The starting design is a 65-residue minibinder with three helices, set against a cyclase/dehydrase from Streptosporangiales.

Target sequence: MADRTTSSITIGAGRSPIMTVIADFASYPEWAGQVKSARVLSADADGRPATVRFALDAGVISDEYTLAYTWHGEDSVDWNIAEAGKMVSGLTGSYRLADEGGGTEVTYELAVDLKVPMIGMIRRKAEKVIIDTALKGLKKRVEAS

Starting binder: SEEEIAELLDVMPRIADEYGTDHKAAYRAFKRYLEETYGGKLSEEEKRFIAMQFALYQLMLTMGP

Co-folded model of the target and the binder:
Amino acid sequence: MADRTTSSITIGAGRSPIMTVIADFASYPEWAGQVKSARVLSADADGRPATVRFALDAGVISDEYTLAYTWHGEDSVDWNIAEAGKMVSGLTGSYRLADEGGGTEVTYELAVDLKVPMIGMIRRKAEKVIIDTALKGLKKRVEAS
Amino acid sequence: SEEEIAELLDVMPRIADEYGTDHKAAYRAFKRYLEETYGGKLSEEEKRFIAMQFALYQLMLTMGP
């Protein structure tokens, strides 16, 4: 319950441009940390990505999994595992966007479960790095437009 | 041990940042660190387990937003 990792950042843009960048999964290798590939497999009734296949390559180990995304207008998006990988068994997260004078506060939450044993403190450290990298990358990409 | 975990929490991000996306080089550097620092203190099984922790750390870092 208290094992979710979360952080926030303020981005100098409205909610719509931010959500547009978040939804553009095919471009993630350009800005989102070390993402190898992200491929949209289906879209929801509004035309937003509903399932996305991610490929991970960390050299000595690799994995693939599918995430299911649920979009709530321009207020938030959340996801969970739709098809587990060899190593990744659970991946739950969300972005929440709130207007904050002069910009938008974006809050990112993440929890990762693996099929193999991982020391909890090391896993939480990795989750924090993912979140910080994602938020900083998102801010940079949105504000550079 | 608790002290060893605290050291790993400091070292793993440092090595990962140093090598960026060259994950195999980072893995080799981490294994070298383990041998130099804990080679006489840890069994081969324990070193393999800790090396796997770094590989999993790296795998997680490739997870996008």
């Amino acid at each position: 319950m208290a094992d979710r990792t979360t952080s926030s950042i303020t981005i100098g843009a409205g909610r719509s441009p931010i959500m547009t960048v978040i939804a553009d999964f095919a471009s993630y290798p350009e800005w989102a940390g070390q993402v190898k590939s992200a491929r949209v497999l289906s879209a929801d009734a509004d035309g937003r990505p509903a399932t996305v296949r991610f490929a991970l390559d960390a050299g000595v180990i690799s994995d693939e999994y599918t995430l299911a995304y649920t979009w709530h207008g321009e207020d938030s998006v959340d996801w969970n595992i739709a098809e587990a990988g060899k190593m990744v068994s659970g991946l739950t997260g969300s972005y929440r966007l709130a207007d904050e004078g002069g910009g938008t506060e974006v809050t990112y939450e993440l929890a990762v479960d693996l099929k193999v044993p991982m020391i909890g403190m090391i896993r939480r450290k990795a989750e924090k790095v993912i979140i910080d990298t994602a938020l900083k990358g998102l801010k940079k990409r949105v504000e550079a437009s | 041990s608790e002290e060893e975990i605290a050291e790993l929490l400091d070292v793993m991000p440092r090595i990962a940042d140093e090598y960026g996306t060259d994950h195999k080089a980072a893995y080799r550097a981490f294994k070298r660190y383990l041998e130099e620092t804990y080679g006489g203190k840890l069994s081969e099984e324990e070193k393999r387990f800790i090396a796997m922790q770094f590989a999993l750390y790296q795998l997680m870092l490739t997870m996008g937003p």

Binder helix 1 lies against the target helix bearing M121, I122 and K125, while helix 2 meets the target's A58–V60 loop. Helix 3 and the short tail after it reach among largely hydrophobic target residues. Nothing here is measured: the structures are computer models, and the effects on binding are predicted from them. Each variant is built on and compared with the baseline, the best design so far.

## Variant 1: positions 24 and 59

With K24Y and L59E, predicted affinity goes down. Binder L59, in helix 3, touches a patch including target L56, A58, I61 and M87, of which glutamate retains only I61. In helix 2, Y24 loses the lysine's contact with target G59, and H23 loses its hydrogen bonds to the target. A charge among nonpolar groups is a plausible cost, though neither substitution is tested alone. Both are dropped.

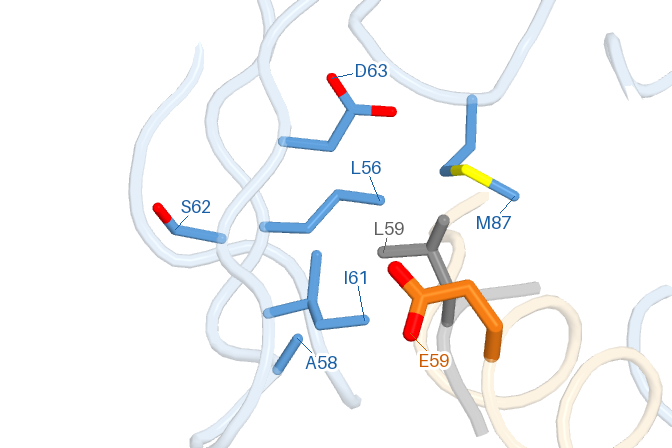
L59E beside target L56, A58, I61 and M87, with the old side chain gray, the new one orange and target residues blue. Throughout, dashed lines are the polar contacts of just the one model drawn; the discussion ignores those that don't recur across predictions.

## Variant 2: positions 5, 21 and 52

Put simply, I5A, T21E and M52R are predicted to leave the binder sticking about as before. Alanine in helix 1 gives up target M121, loop residue E21 gains a salt bridge to target K36, and position 52 has no lasting contact either way. The changes may cancel, or each may matter little. The baseline stays.

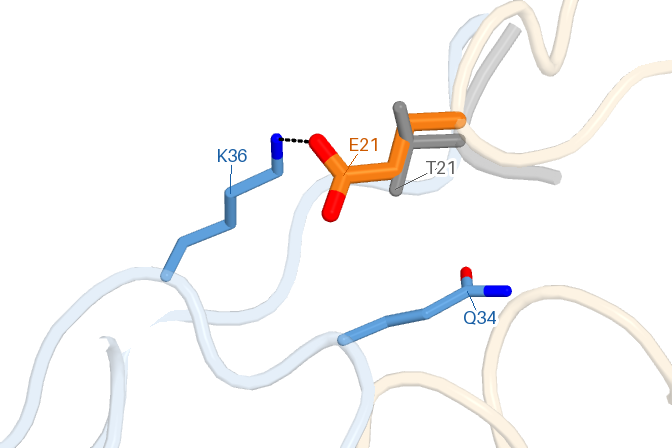
T21E with target Q34 and K36.

## Variant 3: positions 12, 62 and 63

M12I, T62K and M63I are together favorable for predicted binding. Binder I12 keeps target I122, and the longer K62, ending helix 3, adds target D57, whose negative charge may suit it. In the tail, I63 trades target L56 and V88 for L91 while retaining V112 and I130. A better hydrophobic fit may outweigh the hydrogen bonds binder H23 loses, but the credit cannot be divided. All three enter the baseline.

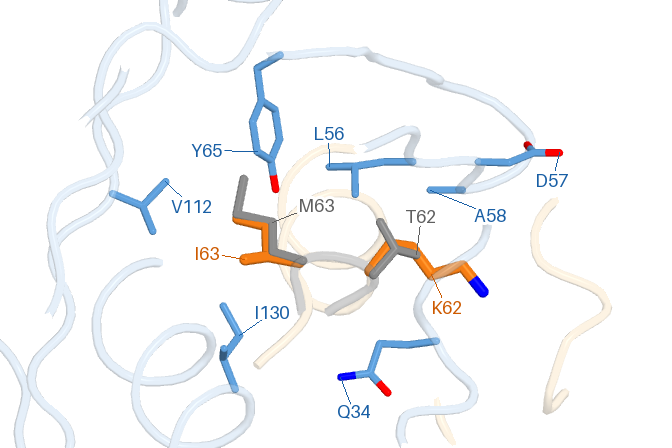
M63I and T62K among target Q34, L56, D57, V112 and I130.

## Variant 4: positions 24, 56 and 61

K24G, L56D and L61Y give a far worse binder in the prediction. No reliable bound arrangement emerges, so only the old contacts offer clues. In helix 3, binder L56 rests against target L114, V116 and M118, a poor setting for aspartate, and L61 meets target A126 and V129, where tyrosine might crowd. Glycine could also loosen helix 2. None is kept.

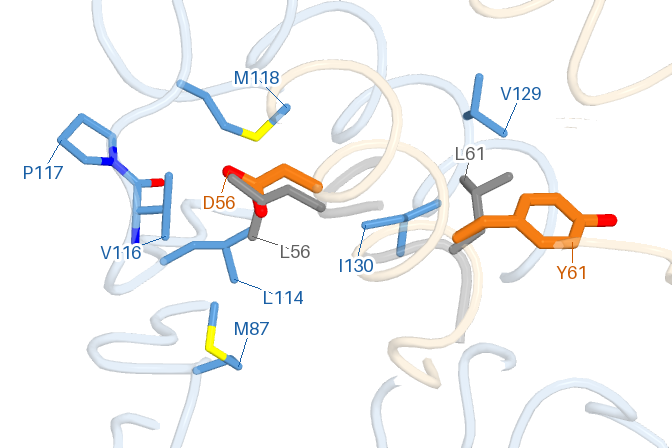
L56D and L61Y near target L114, V116, M118 and V129.

## Variant 5: position 27

What Y27F does, basically, is leave predicted binding as it was. Either ring reaches from helix 2 to target V60, suggesting that the hydroxyl contributes little. The baseline retains tyrosine.

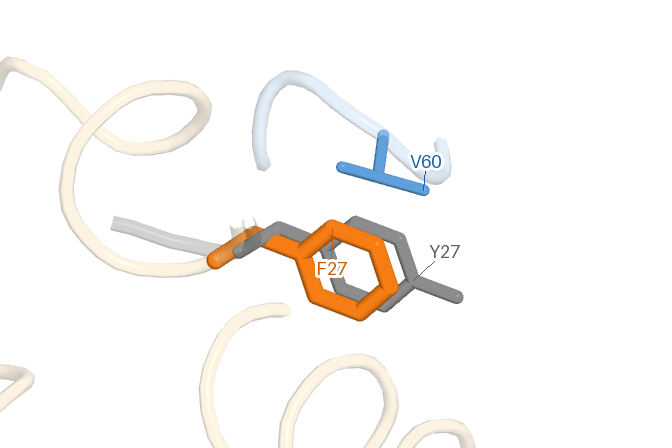
Y27F next to target V60.

## Variant 6: positions 23, 57 and 65

With H23K, Y57R and P65Y, predicted affinity falls sharply. The binder's terminal P65 nestles against target Y28, W31, A32 and A134; tyrosine gives up W31 and A32 and reaches Y108 and I130. In helix 3, R57 only grazes the target, and helix 1 loses contacts too, although K23 adds target G59. A shifted tail or the missing ring at 57 could be responsible. The baseline is unchanged.

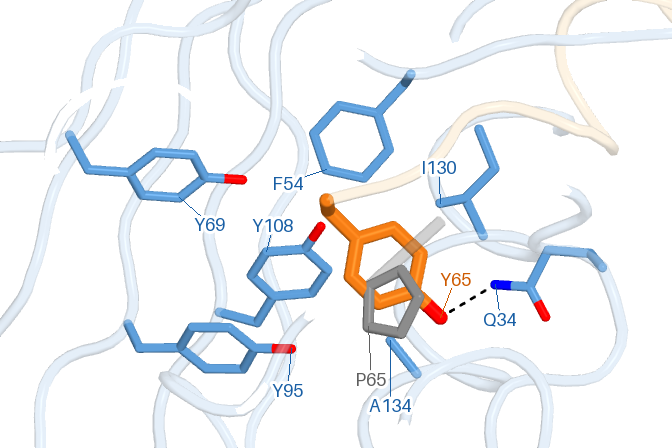
P65Y among target Y69, Y108, I130 and A134.

## Variant 7: position 59

L59H is expected to make the binder stick less tightly. Histidine forms hydrogen bonds to target D63 and the I61 backbone, but loses leucine's contacts with target L56 and A58. Helix 2 also loses touch with target A58 and G59. Polar groups must shed water to pair at an interface, so the new bonds probably do not repay the lost packing. Leucine stays.

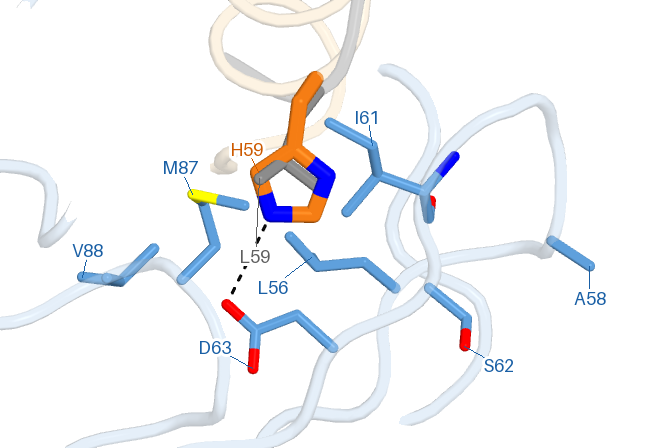
L59H with target L56, A58, I61 and D63.

## Variant 8: position 49

F49P is roughly neutral for predicted binding. Proline removes this helix 3 position's contact with target I119, which suggests that the contact is dispensable. Proline usually strains a helix, and the contacts do not explain why it is tolerated here. The baseline keeps F49.

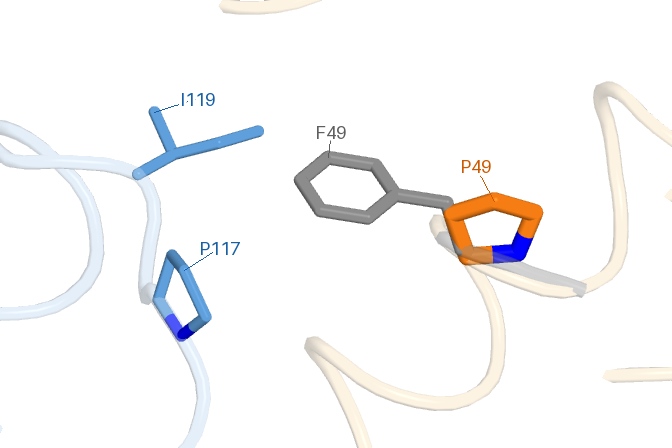
F49P near target P117 and I119.

## Variant 9: positions 23, 53 and 63

H23L, Q53L and I63M yield a worse predicted binder. Q53, in helix 3, hydrogen-bonds to the backbone of target P117 and I119; leucine touches the same loop but cannot supply those bonds. Binder L23 keeps target A58, while M63 reverses an earlier substitution, leaving target L91 for L56 and V88 and adding a backbone hydrogen bond to Q34. Either the lost glutamine or the reversal could explain the decline. All three are discarded.

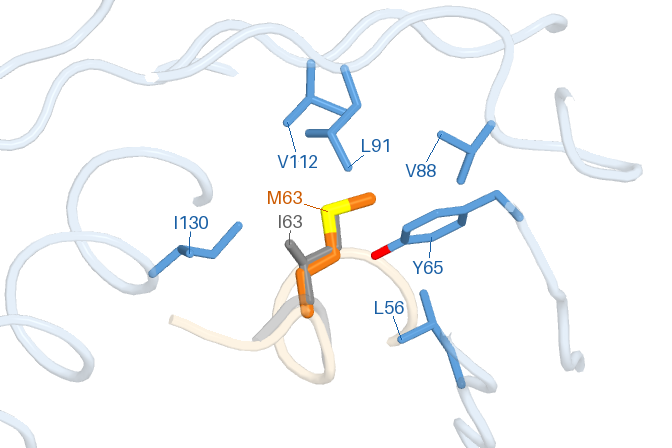
I63M among target L56, V88, L91, V112 and I130.

## Variant 10: positions 59, 61 and 65

What L59W, L61M and P65Y do is greatly reduce predicted binding. Binder W59 adds target V88 and L114, and M61 keeps leucine's partners. The new terminal tyrosine gains hydrogen bonds but leaves target Y28, W31 and A32. Extra contacts need not mean a better fit, as bulky rings may displace their neighbors. P65Y has now accompanied two large drops, though never alone. The baseline stands.

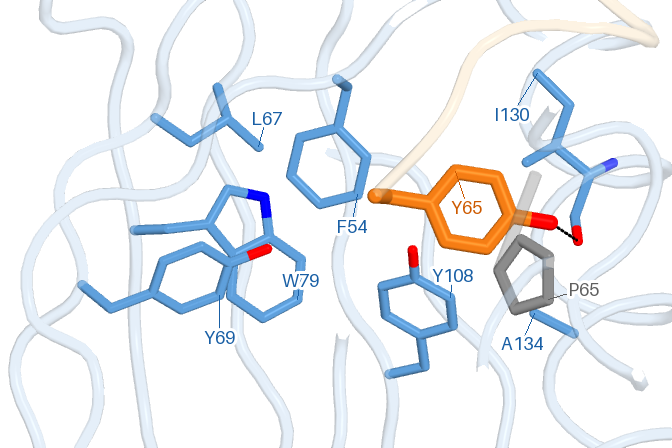
P65Y near target Y69, Y108, I130 and A134, with the old binder laid onto the new pose.

## Variant 11: positions 9, 59 and 60

For L9Y, L59K and M60S, computed affinity is far lower. The model cannot place the binder with confidence. In the baseline, M60 extends from helix 3 among target V112, M118, A126 and I130, a space that small, polar serine would probably leave unfilled. Binder K59 brings charge to another nonpolar patch, and Y9 adds bulk where leucine meets target M121 and I122. None carries forward.

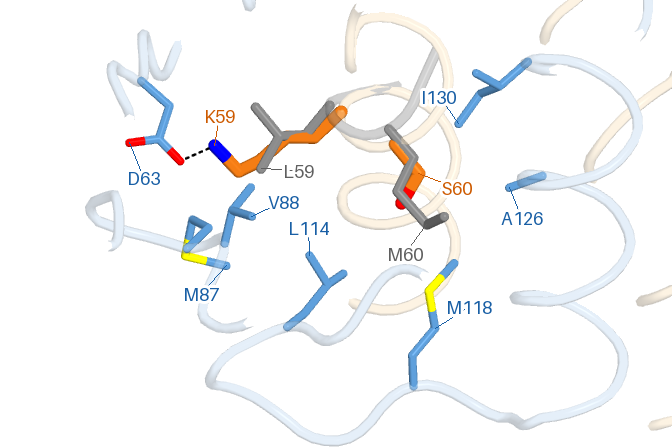
M60S and L59K near target M87, M118, A126 and I130.

## Variant 12: position 13

P13E is predicted to make the binder stick more tightly. Proline in helix 1 simply touches target K125, whereas glutamate also forms a salt bridge with it. Binder L9 regains target K125, and Y57 regains target I122. Charge pairing is the likely benefit, perhaps helped by removing a proline from the helix. E13 joins the baseline.

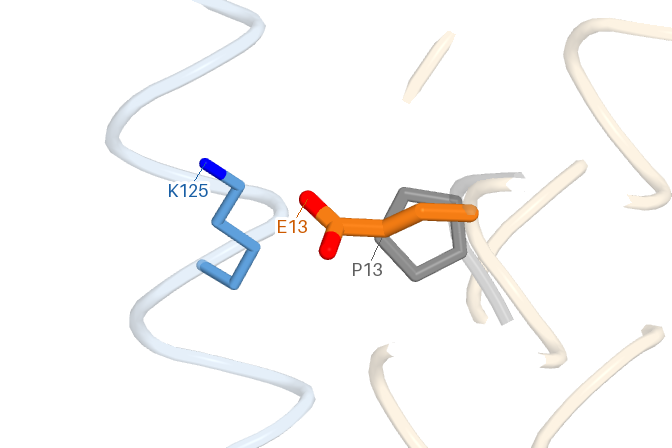
P13E beside target K125.

## Variant 13: position 55

A55W is strongly unfavorable for predicted binding. Both side chains touch target I61 from helix 3, but with tryptophan, binder H23, K24 and Y27 lose the target's A58–V60 loop. The large ring probably wedges helix 2 and that loop apart, and new contacts at binder K62 and P65 do not compensate. Alanine is retained.

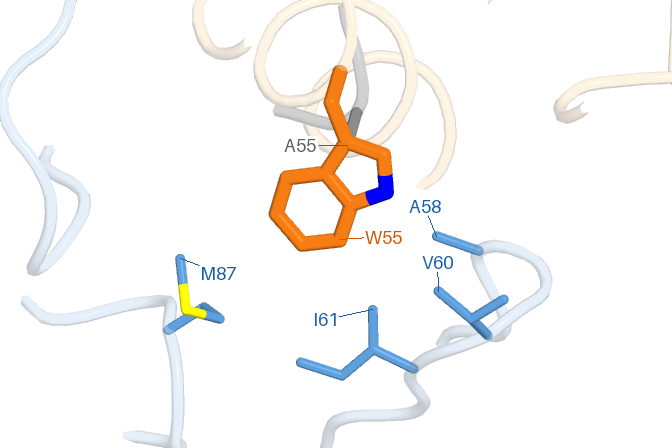
A55W with target A58, V60, I61 and M87.

## Variant 14: positions 5 and 24

I5D and K24E make a better binder in the model. D5 keeps target I119 and M121, and E24 keeps target G59. Nearby in helix 1, A6 gains target M121 and L8 gains target I122, so that helix may settle closer. Neither acid forms a salt bridge with the target, and the contacts do not reveal which substitution helps. Both are carried forward.

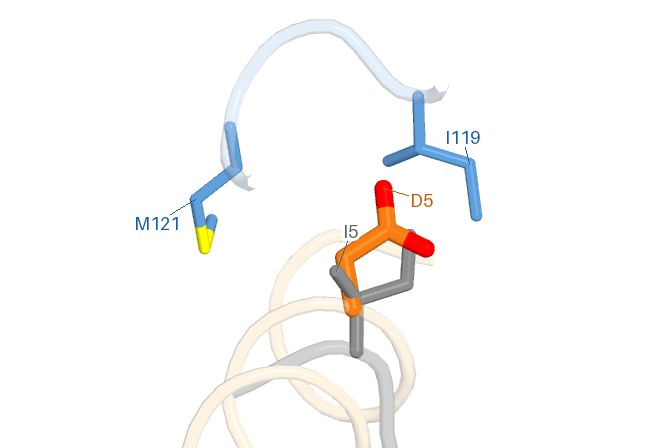
I5D beside target I119 and M121.

## Variant 15: positions 59 and 60

The effect of L59V and M60D is to cut predicted binding severely. No dependable complex is obtained. Valine is shorter than leucine and less suited to a helix, while aspartate would put a charge where methionine meets target V112, M118 and I130. Disrupted hydrophobic packing is a reasonable inference. Neither is adopted.

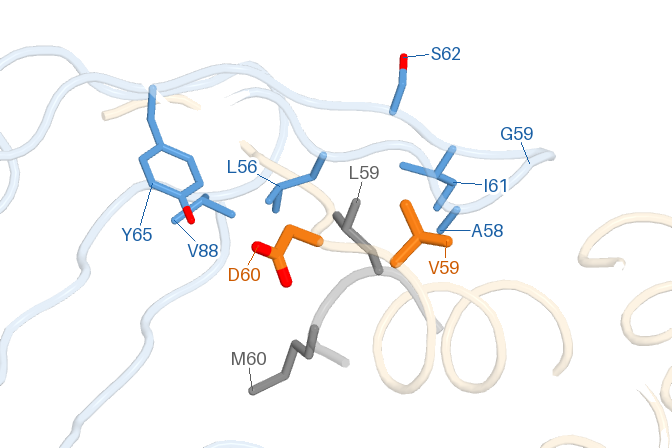
M60D and L59V near target L56, A58, I61 and V88, with the variant laid onto the earlier design's pose.

## Variant 16: positions 12 and 53

With I12F and Q53M, predicted affinity declines. Binder F12 still meets target I122, but M53 cannot preserve glutamine's hydrogen bonds to the target's P117 and I119 backbone, and neighboring helix 3 contacts rearrange. The parallel with Q53L suggests that these bonds matter, although neither case isolates them. The baseline holds.

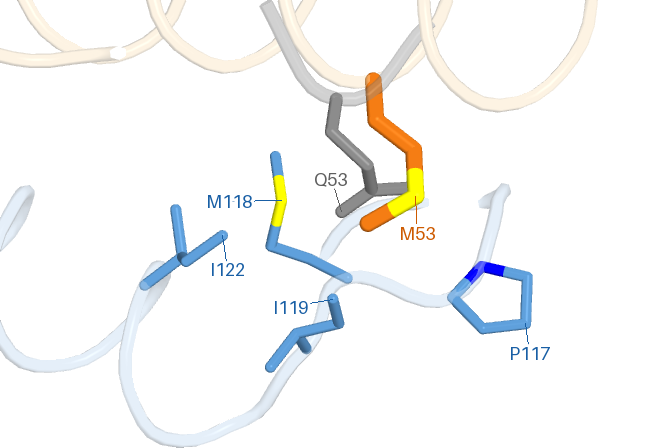
Q53M with target P117, M118, I119 and I122.

## The resulting design

The best design is variant 14, which carries I5D, M12I, P13E, K24E, T62K and M63I. Its interface is modelled with confidence, and its predicted binding is far better than the starting design's.

Final binder: SEEEDAELLDVIERIADEYGTDHEAAYRAFKRYLEETYGGKLSEEEKRFIAMQFALYQLMLKIGP

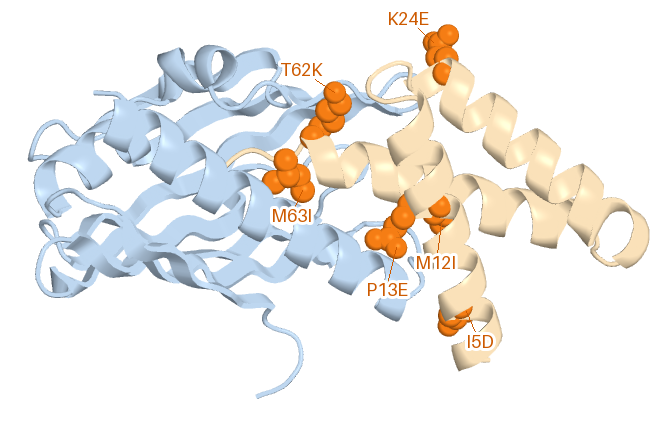
The whole final complex, with the target pale blue, the binder pale orange and side chains that differ from the start as orange spheres.

The predictions favor a hydrophobic center on helix 3: binder L56 against target V116 and M118, L59 against target L56, I61 and M87, and M60 among target V112, M118 and I130. Every variant placing a polar or charged residue at these positions fares worse, though only L59H does so alone. Beside them, the models prefer a small residue at binder position 55 and, less certainly, glutamine at 53 to bond with the target backbone. Toward the tail they favor K62, I63 and a compact P65, all judged within combined substitutions.

Charge fits better around this center, most clearly as glutamate at binder position 13 opposite target K125, with acids at 5 and 24 favored as a pair. The hydroxyl of binder Y27 and the ring of F49 appear optional. The changes to avoid, on these predictions, are burying charge in the hydrophobic center, giving up the hydrogen bonds of Q53, and putting a large ring at 55 or, probably, 65.